The target is a nitroreductase domain-containing protein from Streptomyces.

Its sequence, possibly one domain of the protein: MPPEVLASLFATATAPVRSDLPPAPSGGRDSVWIAGVVRGVPGVPTGAYLYERGAHALVATRGVDAARAVLYAAKSPMLADECRTATASLVVCGDPRGGIVAYGDRWYRMLNIAAGTAVQRVALAAAAAGLDSHVHCDFDLTGIADALALPAPLTPLVLVTVGRAAPDRTDPQLPLRGTITSERDSD

The starting minibinder: MLTPEEAAEAIARAIYDIYGGDKDKEIVVFRLGPMPDVPEFIAKLKELLKKYGINPDAVKVIFPSSDD

Structure prediction before any mutation:
């Protein structure tokens, strides 16, 4: 995946929406945030990132160990395999309490609608770039939040895998980072 | 689009939210697009990091290979 395609995924997903979702009442933060694990993008170090839309920048949350942590937090073998092979495992996040004062019980529903919009934008941008994408709504929320070191109060809402890393790689650069790997007899 | 100062403030705040006030590890920031006033951005970012108690030398900013 070219770095300009990665940039377009983040920017498109978080582009301002006219309308239905109010701004979060706290500190001028966006209602929807994108975090994720990136690997195999030229010039972008493998790691976990939070997208800062205002600055059009990725801020690392964890180094190379983040790809392993996402795999451990995955609920299903299929999600774990997709996260292992994806160029980007993106997580649409928000603050479930950020709009409760303004909107009460409707806030969480409004937030999830905004998250769905962001996911659709990621899928469309991926397709335009000739990349596969897969949406997952059933995962370990706490495990993913911890794996990405998401700053409170950001909570994972939807996970989207985009693209594939090199075909002969199933583990993105982690075998030697944990110091000692298990003996090879641990299938 | 934010000014260099506003961009530096947004990034410094994100670093503080993620790491708090004290980290010795290298913190990577990857700029996804060009920035016309890189020296002003870097200077302001370092100022804000010091104000937050974050070692500015622990932060590495990476820019796109084709600069403007």

Every structure and binding outcome here is a computed prediction, with no measurement behind it.

We begin with P64L, in a binder loop where Pro64 had no lasting contact with the target. This replacement was predicted to strengthen binding, and the candidate became the best design so far. Leu64 rested on the target's Gly43, while the binder's Phe30 traded that glycine for the target's Pro45 and Tyr49. The benefit may have come from leucine's longer reach, from the repacking, or from both.

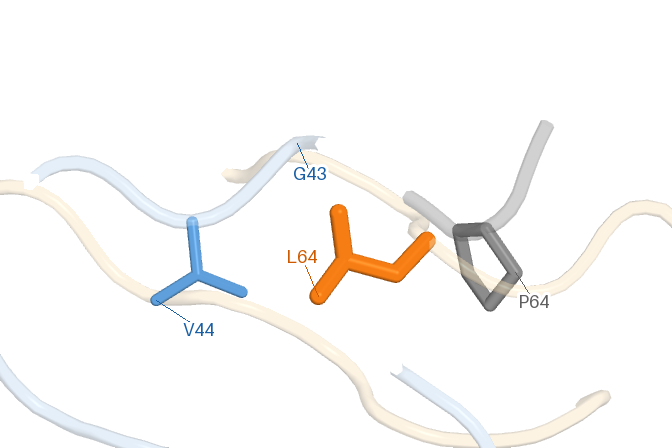
P64L beside the target's Gly43 and Val44, with the old side chain gray, the new one orange and target residues blue. In every panel, a dashed line is a polar contact in that particular model; the description keeps to bonds found in a majority of the models.

The next candidate added A14V in the binder's first helix, where Ala14 only grazed the target's Glu52 and Val59. Predicted binding strengthened, and the replacement was kept. Val14 packed against both of those strand residues and the target's Trp33 as well, so its branched, nonpolar side chain probably filled space that alanine had left open.

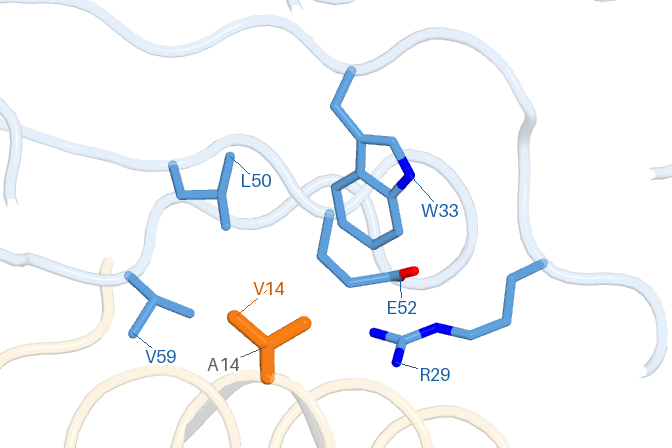
A14V among the target's Trp33, Leu50, Glu52 and Val59.

One position earlier, R13E reversed the charge of the binder's Arg13, which sat near the target's similarly positive Arg29. Binding was predicted to stay about the same, so arginine remained. Glu13 hardly reached Arg29. Relieving a repulsion may count for little when the charges are flexible and screened by water.

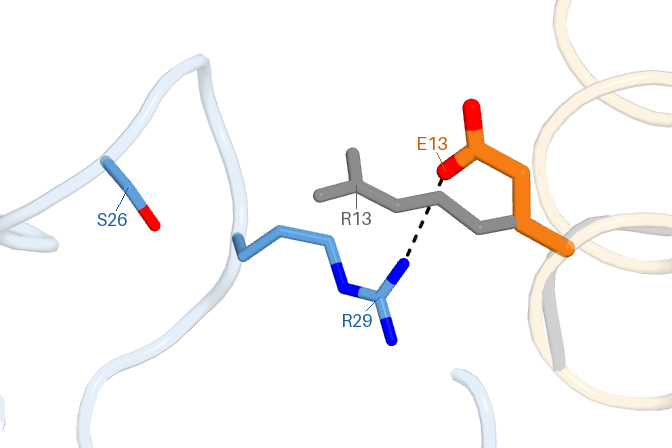
R13E near the target's Ser26 and Arg29.

On the binder's first strand, R31L replaced an arginine that hydrogen-bonded to the backbone of the target's Ala55. The candidate was predicted to bind more strongly and became the best design so far. Leu31 merely brushed the target's Ala55, His56 and Ala57, so the contacts did not explain the gain.

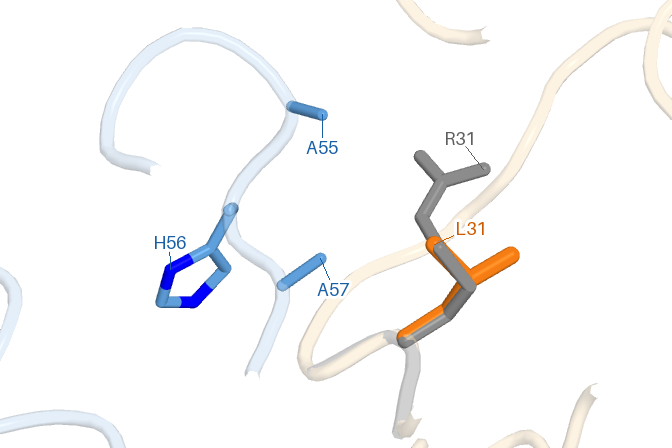
R31L alongside the target's Ala55, His56 and Ala57.

Back on the helix, I18W changed the binder's Ile18, which lay against the target's Leu50, Val59, Thr61 and Pro151. This was predicted to weaken binding greatly, and it was dropped. Of those partners, Trp18 kept only Pro151. Its broad, rigid rings were probably too large for the space isoleucine occupied.

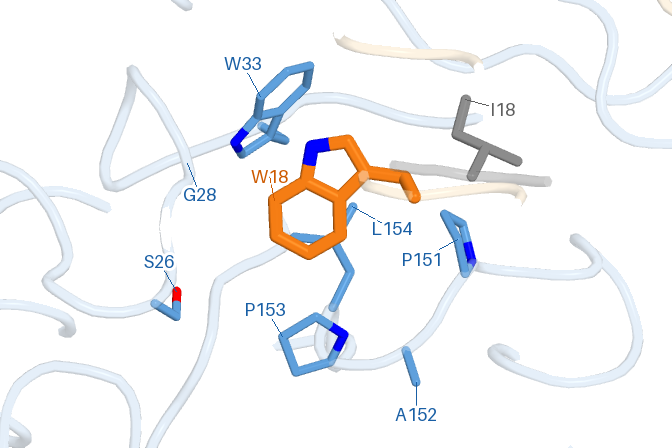
I18W near the target's Trp33 and Pro151, with the old binder laid onto the new pose.

Another candidate, I18K, put lysine in place of that same isoleucine, with the same target partners at stake. Predicted binding was far weaker than for the best design so far, and Ile18 stayed. Lys18 touched the target's Trp33 and Pro151 but missed Leu50, Val59 and Thr61, and contacts shifted further along the helix. Together, the two replacements suggested that this site needed a side chain both compact and nonpolar.

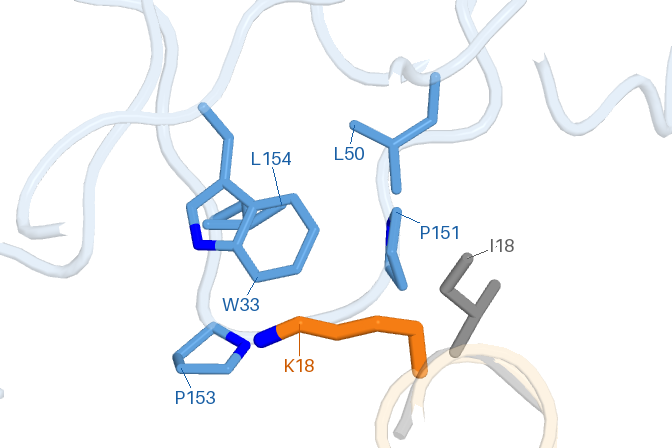
I18K near the target's Trp33, Leu50 and Pro151, with the old binder superimposed on the new pose.

A10L and I11N came together in the binder's helix, where Ala10 touched the target's Glu52 and Ile11 covered its Ala55 and Ala57. The pair was predicted to weaken binding and was set aside. Leu10 only skimmed the target's Glu52 and Gly54, while Asn11 kept Ala55 but lost Ala57. A polar amide may be a poor partner for alanine methyl groups, though this candidate alone could not separate the two replacements.

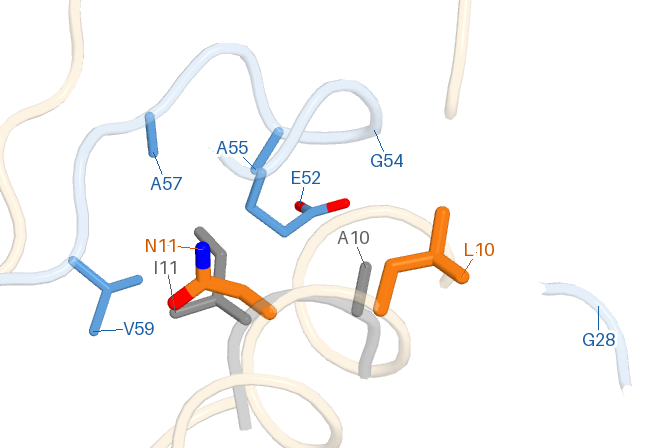
A10L and I11N facing the target's Glu52, Gly54, Ala55 and Ala57.

With A7Y, an aromatic ring replaced the methyl group of the binder's Ala7, a helix residue resting on the target's Ala55. Modelled binding weakened, so alanine was retained. Tyr7 still touched only Ala55. The extra bulk found no new partner, but the contacts gave no clear reason for the loss.

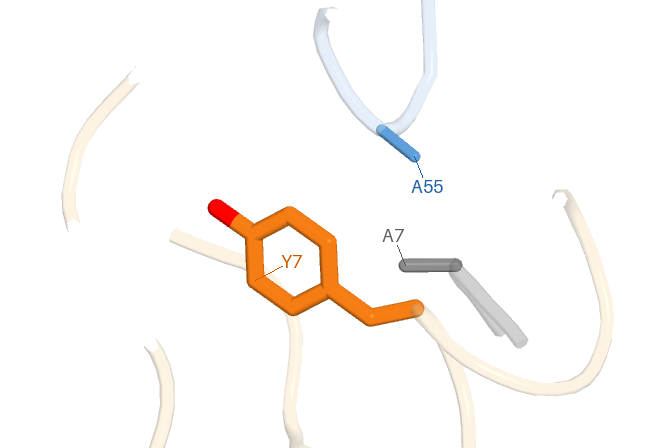
A7Y next to the target's Ala55.

Then V14A was combined with L32N. The binder's Val14 had packed against the target's Trp33, Glu52 and Val59. Leu32, in a binder loop, had nestled among the target's Ala7, Tyr51, His56 and Leu58, sharing a backbone hydrogen bond with His56. The prediction was for much weaker binding, and neither replacement survived. The binder shifted on the target, Ala14 made only glancing contact, and Asn32 touched just His56, without the hydrogen bond. Lost nonpolar packing at both sites was the likely cause, in unknown proportions.

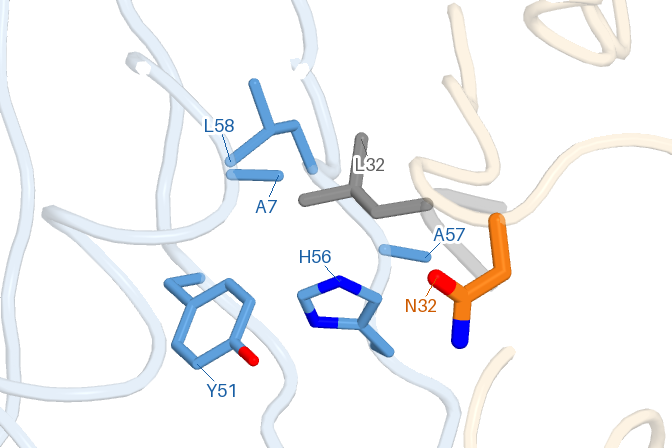
L32N among the target's Ala7, Tyr51, His56 and Leu58.

D17E lengthened the binder's Asp17, a helix residue that formed a salt bridge with the target's Arg29 and leaned on its Pro151. Predicted binding was essentially unchanged, and aspartate stayed. Glu17 kept the proline contact but lost the salt bridge, which suggested that this charge pair contributed little.

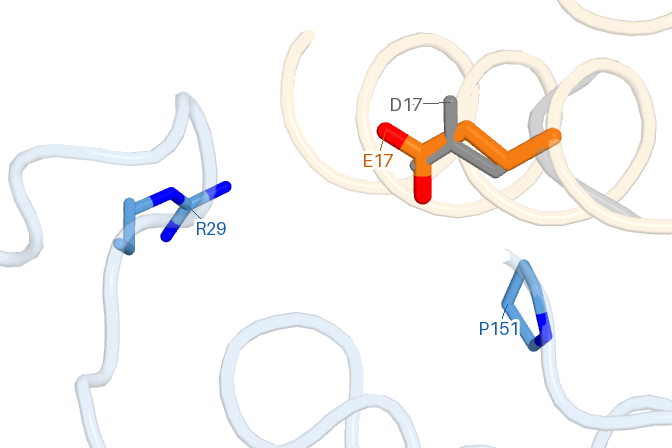
D17E with the target's Arg29 and Pro151.

On the binder's first strand, V29A trimmed a valine that touched the target's Val59. This was predicted neither to strengthen nor to weaken binding appreciably, and it was not adopted. Ala29 scarcely reached the target's Leu58 and Val59, while the binder's Tyr19 gained contact with the target's Ala60. Either the valine's packing mattered little or the new contact made up for it.

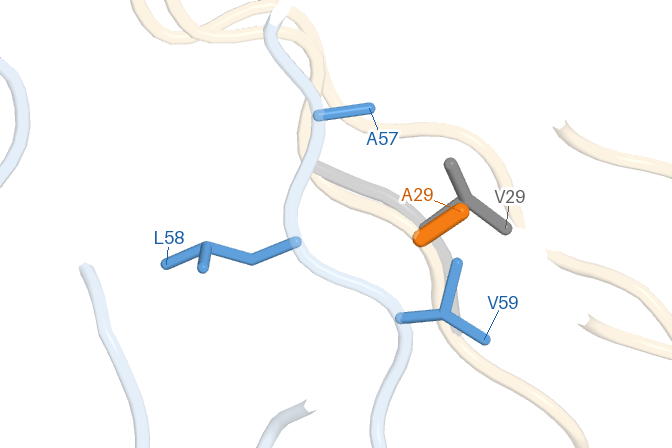
V29A opposite the target's Ala57, Leu58 and Val59.

The following candidate paired D17L with F30E. The binder's Asp17 had engaged the target's Arg29 and Pro151, while Phe30 lay over the target's Val44, Pro45 and Tyr49 and made a backbone hydrogen bond to its Leu58. Computed binding came out about level, leaving the best design so far in place. Leu17 kept only Pro151, and Glu30 kept Val44 and the hydrogen bond. Backbone pairing may have mattered more than the ring, although the two replacements could have offset each other.

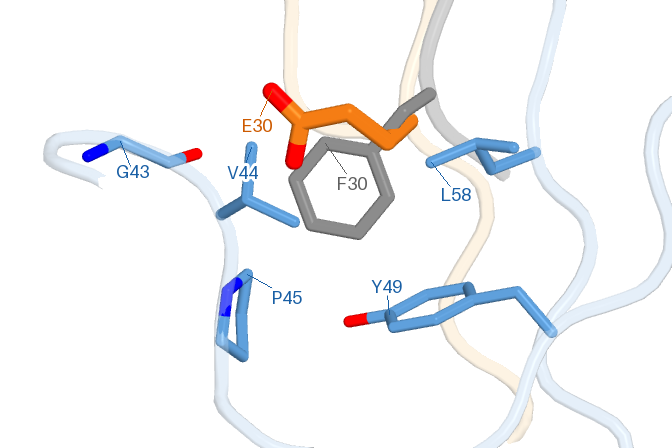
F30E beside the target's Val44, Pro45, Tyr49 and Leu58.

L2M and Y19A also came as a pair. Leu2, in the binder's opening loop, touched the target's Gly54, and Tyr19, on the helix, hydrogen-bonded to the backbone of the target's Ala60. Together they were predicted to strengthen binding, and both were carried forward. Met2 spanned the target's Gly54 and Ala55, whereas Ala19 had no persistent contact. The binder's Ile18 and Phe30 lost the target's Leu50 and Val44, respectively. Methionine's flexible reach or the removal of a bulky tyrosine might have helped, but neither was tested alone.

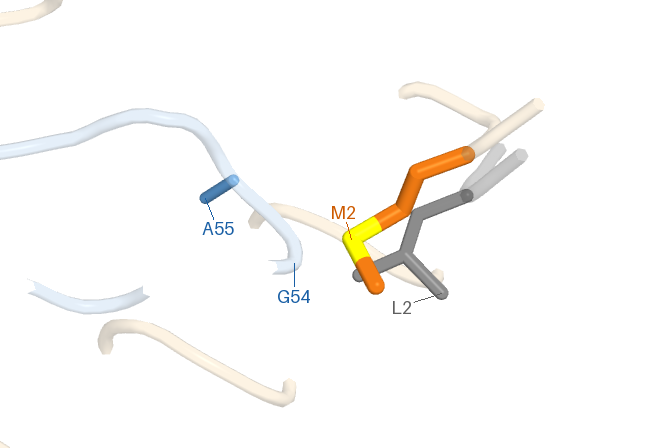
L2M by the target's Gly54 and Ala55.

V28D put a charge on the binder's first strand, where Val28 shared a backbone hydrogen bond with the target's Ala60. No real change in binding was predicted, and valine remained. Asp28 made the same bond, presumably because a link between main chains depends little on the side chain.

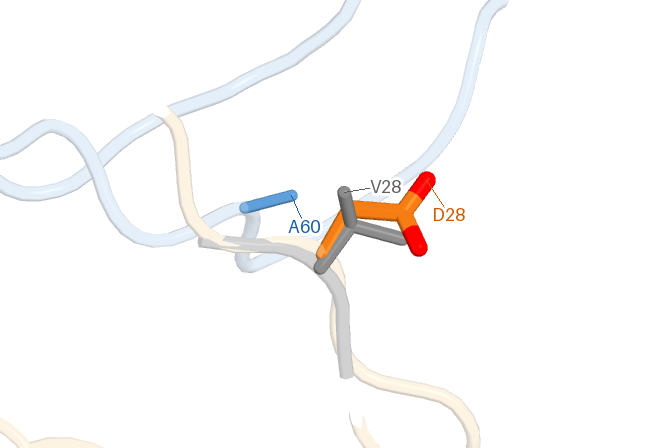
V28D across from the target's Ala60.

In a binder loop, G21Q gave a side chain to Gly21, which had no regular partner on the target. Predicted binding held steady, and the replacement was left out. Gln21 found no partner either, probably because it lay too far from the target's surface.

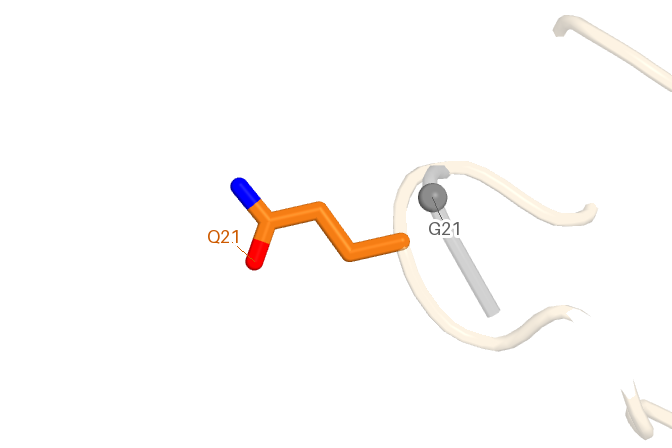
G21Q, with no target residue close enough to be drawn.

A7K returned to the binder's Ala7 and its contact with the target's Ala55. The candidate was predicted to bind about as well as the best design so far and did not displace it. Lys7 preserved that contact. Size alone therefore seemed not to explain the tyrosine result: a flexible chain may fit where a rigid ring does not.

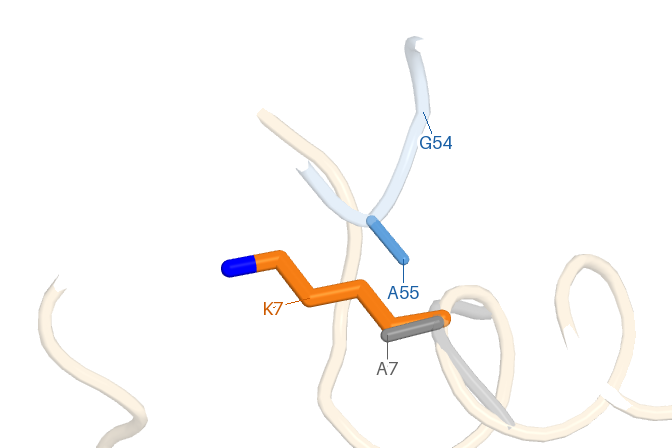
A7K near the target's Gly54 and Ala55.

K25R exchanged one positive residue for another in a binder loop, where Lys25 made no sustained contact with the target. The predicted effect on binding was negligible, so lysine stayed. Arg25 did form a hydrogen bond to the backbone of the target's Thr61, but that may only have repaid the cost of ordering a long side chain and displacing water.

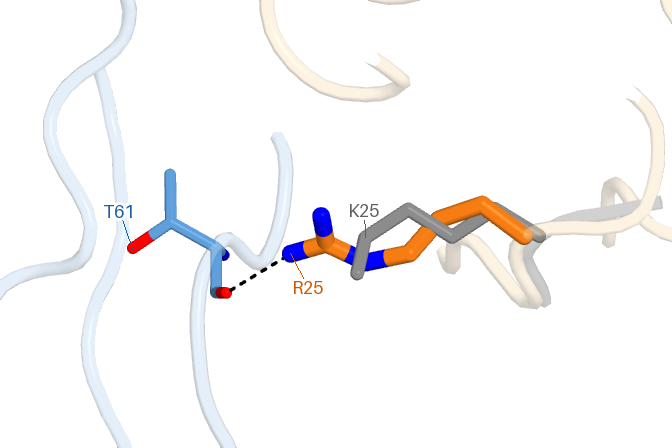
K25R with the target's Thr61.

A10L was then made alone, at the binder alanine that rested on the target's Glu52. It was predicted to leave binding much as it was, and it was not kept. Leu10 packed against the target's Glu52 and Gly54, while the binder's Ala7 lost the target's Ala55, perhaps an even trade. This pointed to I11N as the likelier cause of the earlier pair's loss, although the binder had since changed elsewhere.

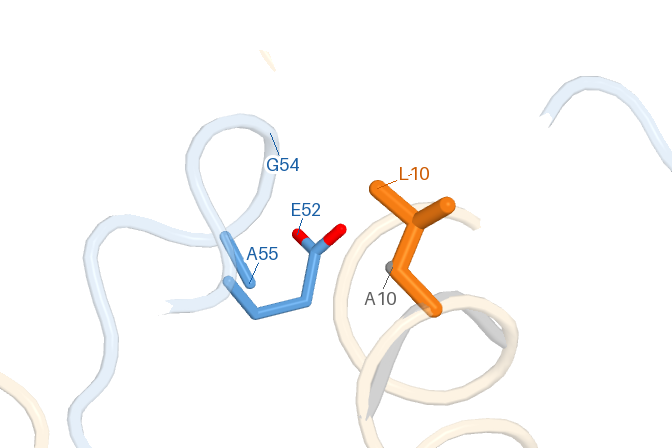
A10L beside the target's Glu52, Gly54 and Ala55.

The best design overall thus carried P64L, A14V, R31L, L2M and Y19A. It was predicted to bind far more strongly than the starting design, and its interface was modelled with confidence.

Its sequence: MMTPEEAAEAIARVIYDIAGGDKDKEIVVFLLGPMPDVPEFIAKLKELLKKYGINPDAVKVIFLSSDD

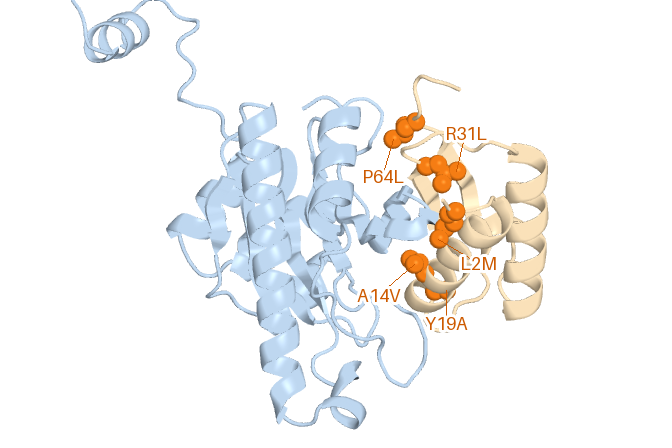
The whole final complex, with the target pale blue, the binder pale orange and the side chains that differ from the start as orange spheres.

So what did this target want from a binder? The predictions favored compact, nonpolar side chains on the helix facing the target's strands: Val14 against the target's Trp33, Glu52 and Val59, Ile18 against its Val59, Thr61 and Pro151, and probably Ile11 over its Ala55 and Ala57. Alongside the helix, the backbones of binder residues 28, 30 and 32 paired with the target's Ala60, Leu58 and His56, and Leu32 appeared to provide a nonpolar anchor. The predictions also favored leucine at binder positions 31 and 64, and Met2 together with Ala19.

They argued against a bulky or charged residue at binder position 18, tyrosine at 7, probably a polar residue at 11, and shrinking Val14 while making Leu32 polar. Adjusting charges near the target's Arg29 or adding a hydrogen bond from a loop made little difference. Above all, the predictions favored keeping the backbone pairing intact and surrounding it with nonpolar side chains sized to fit.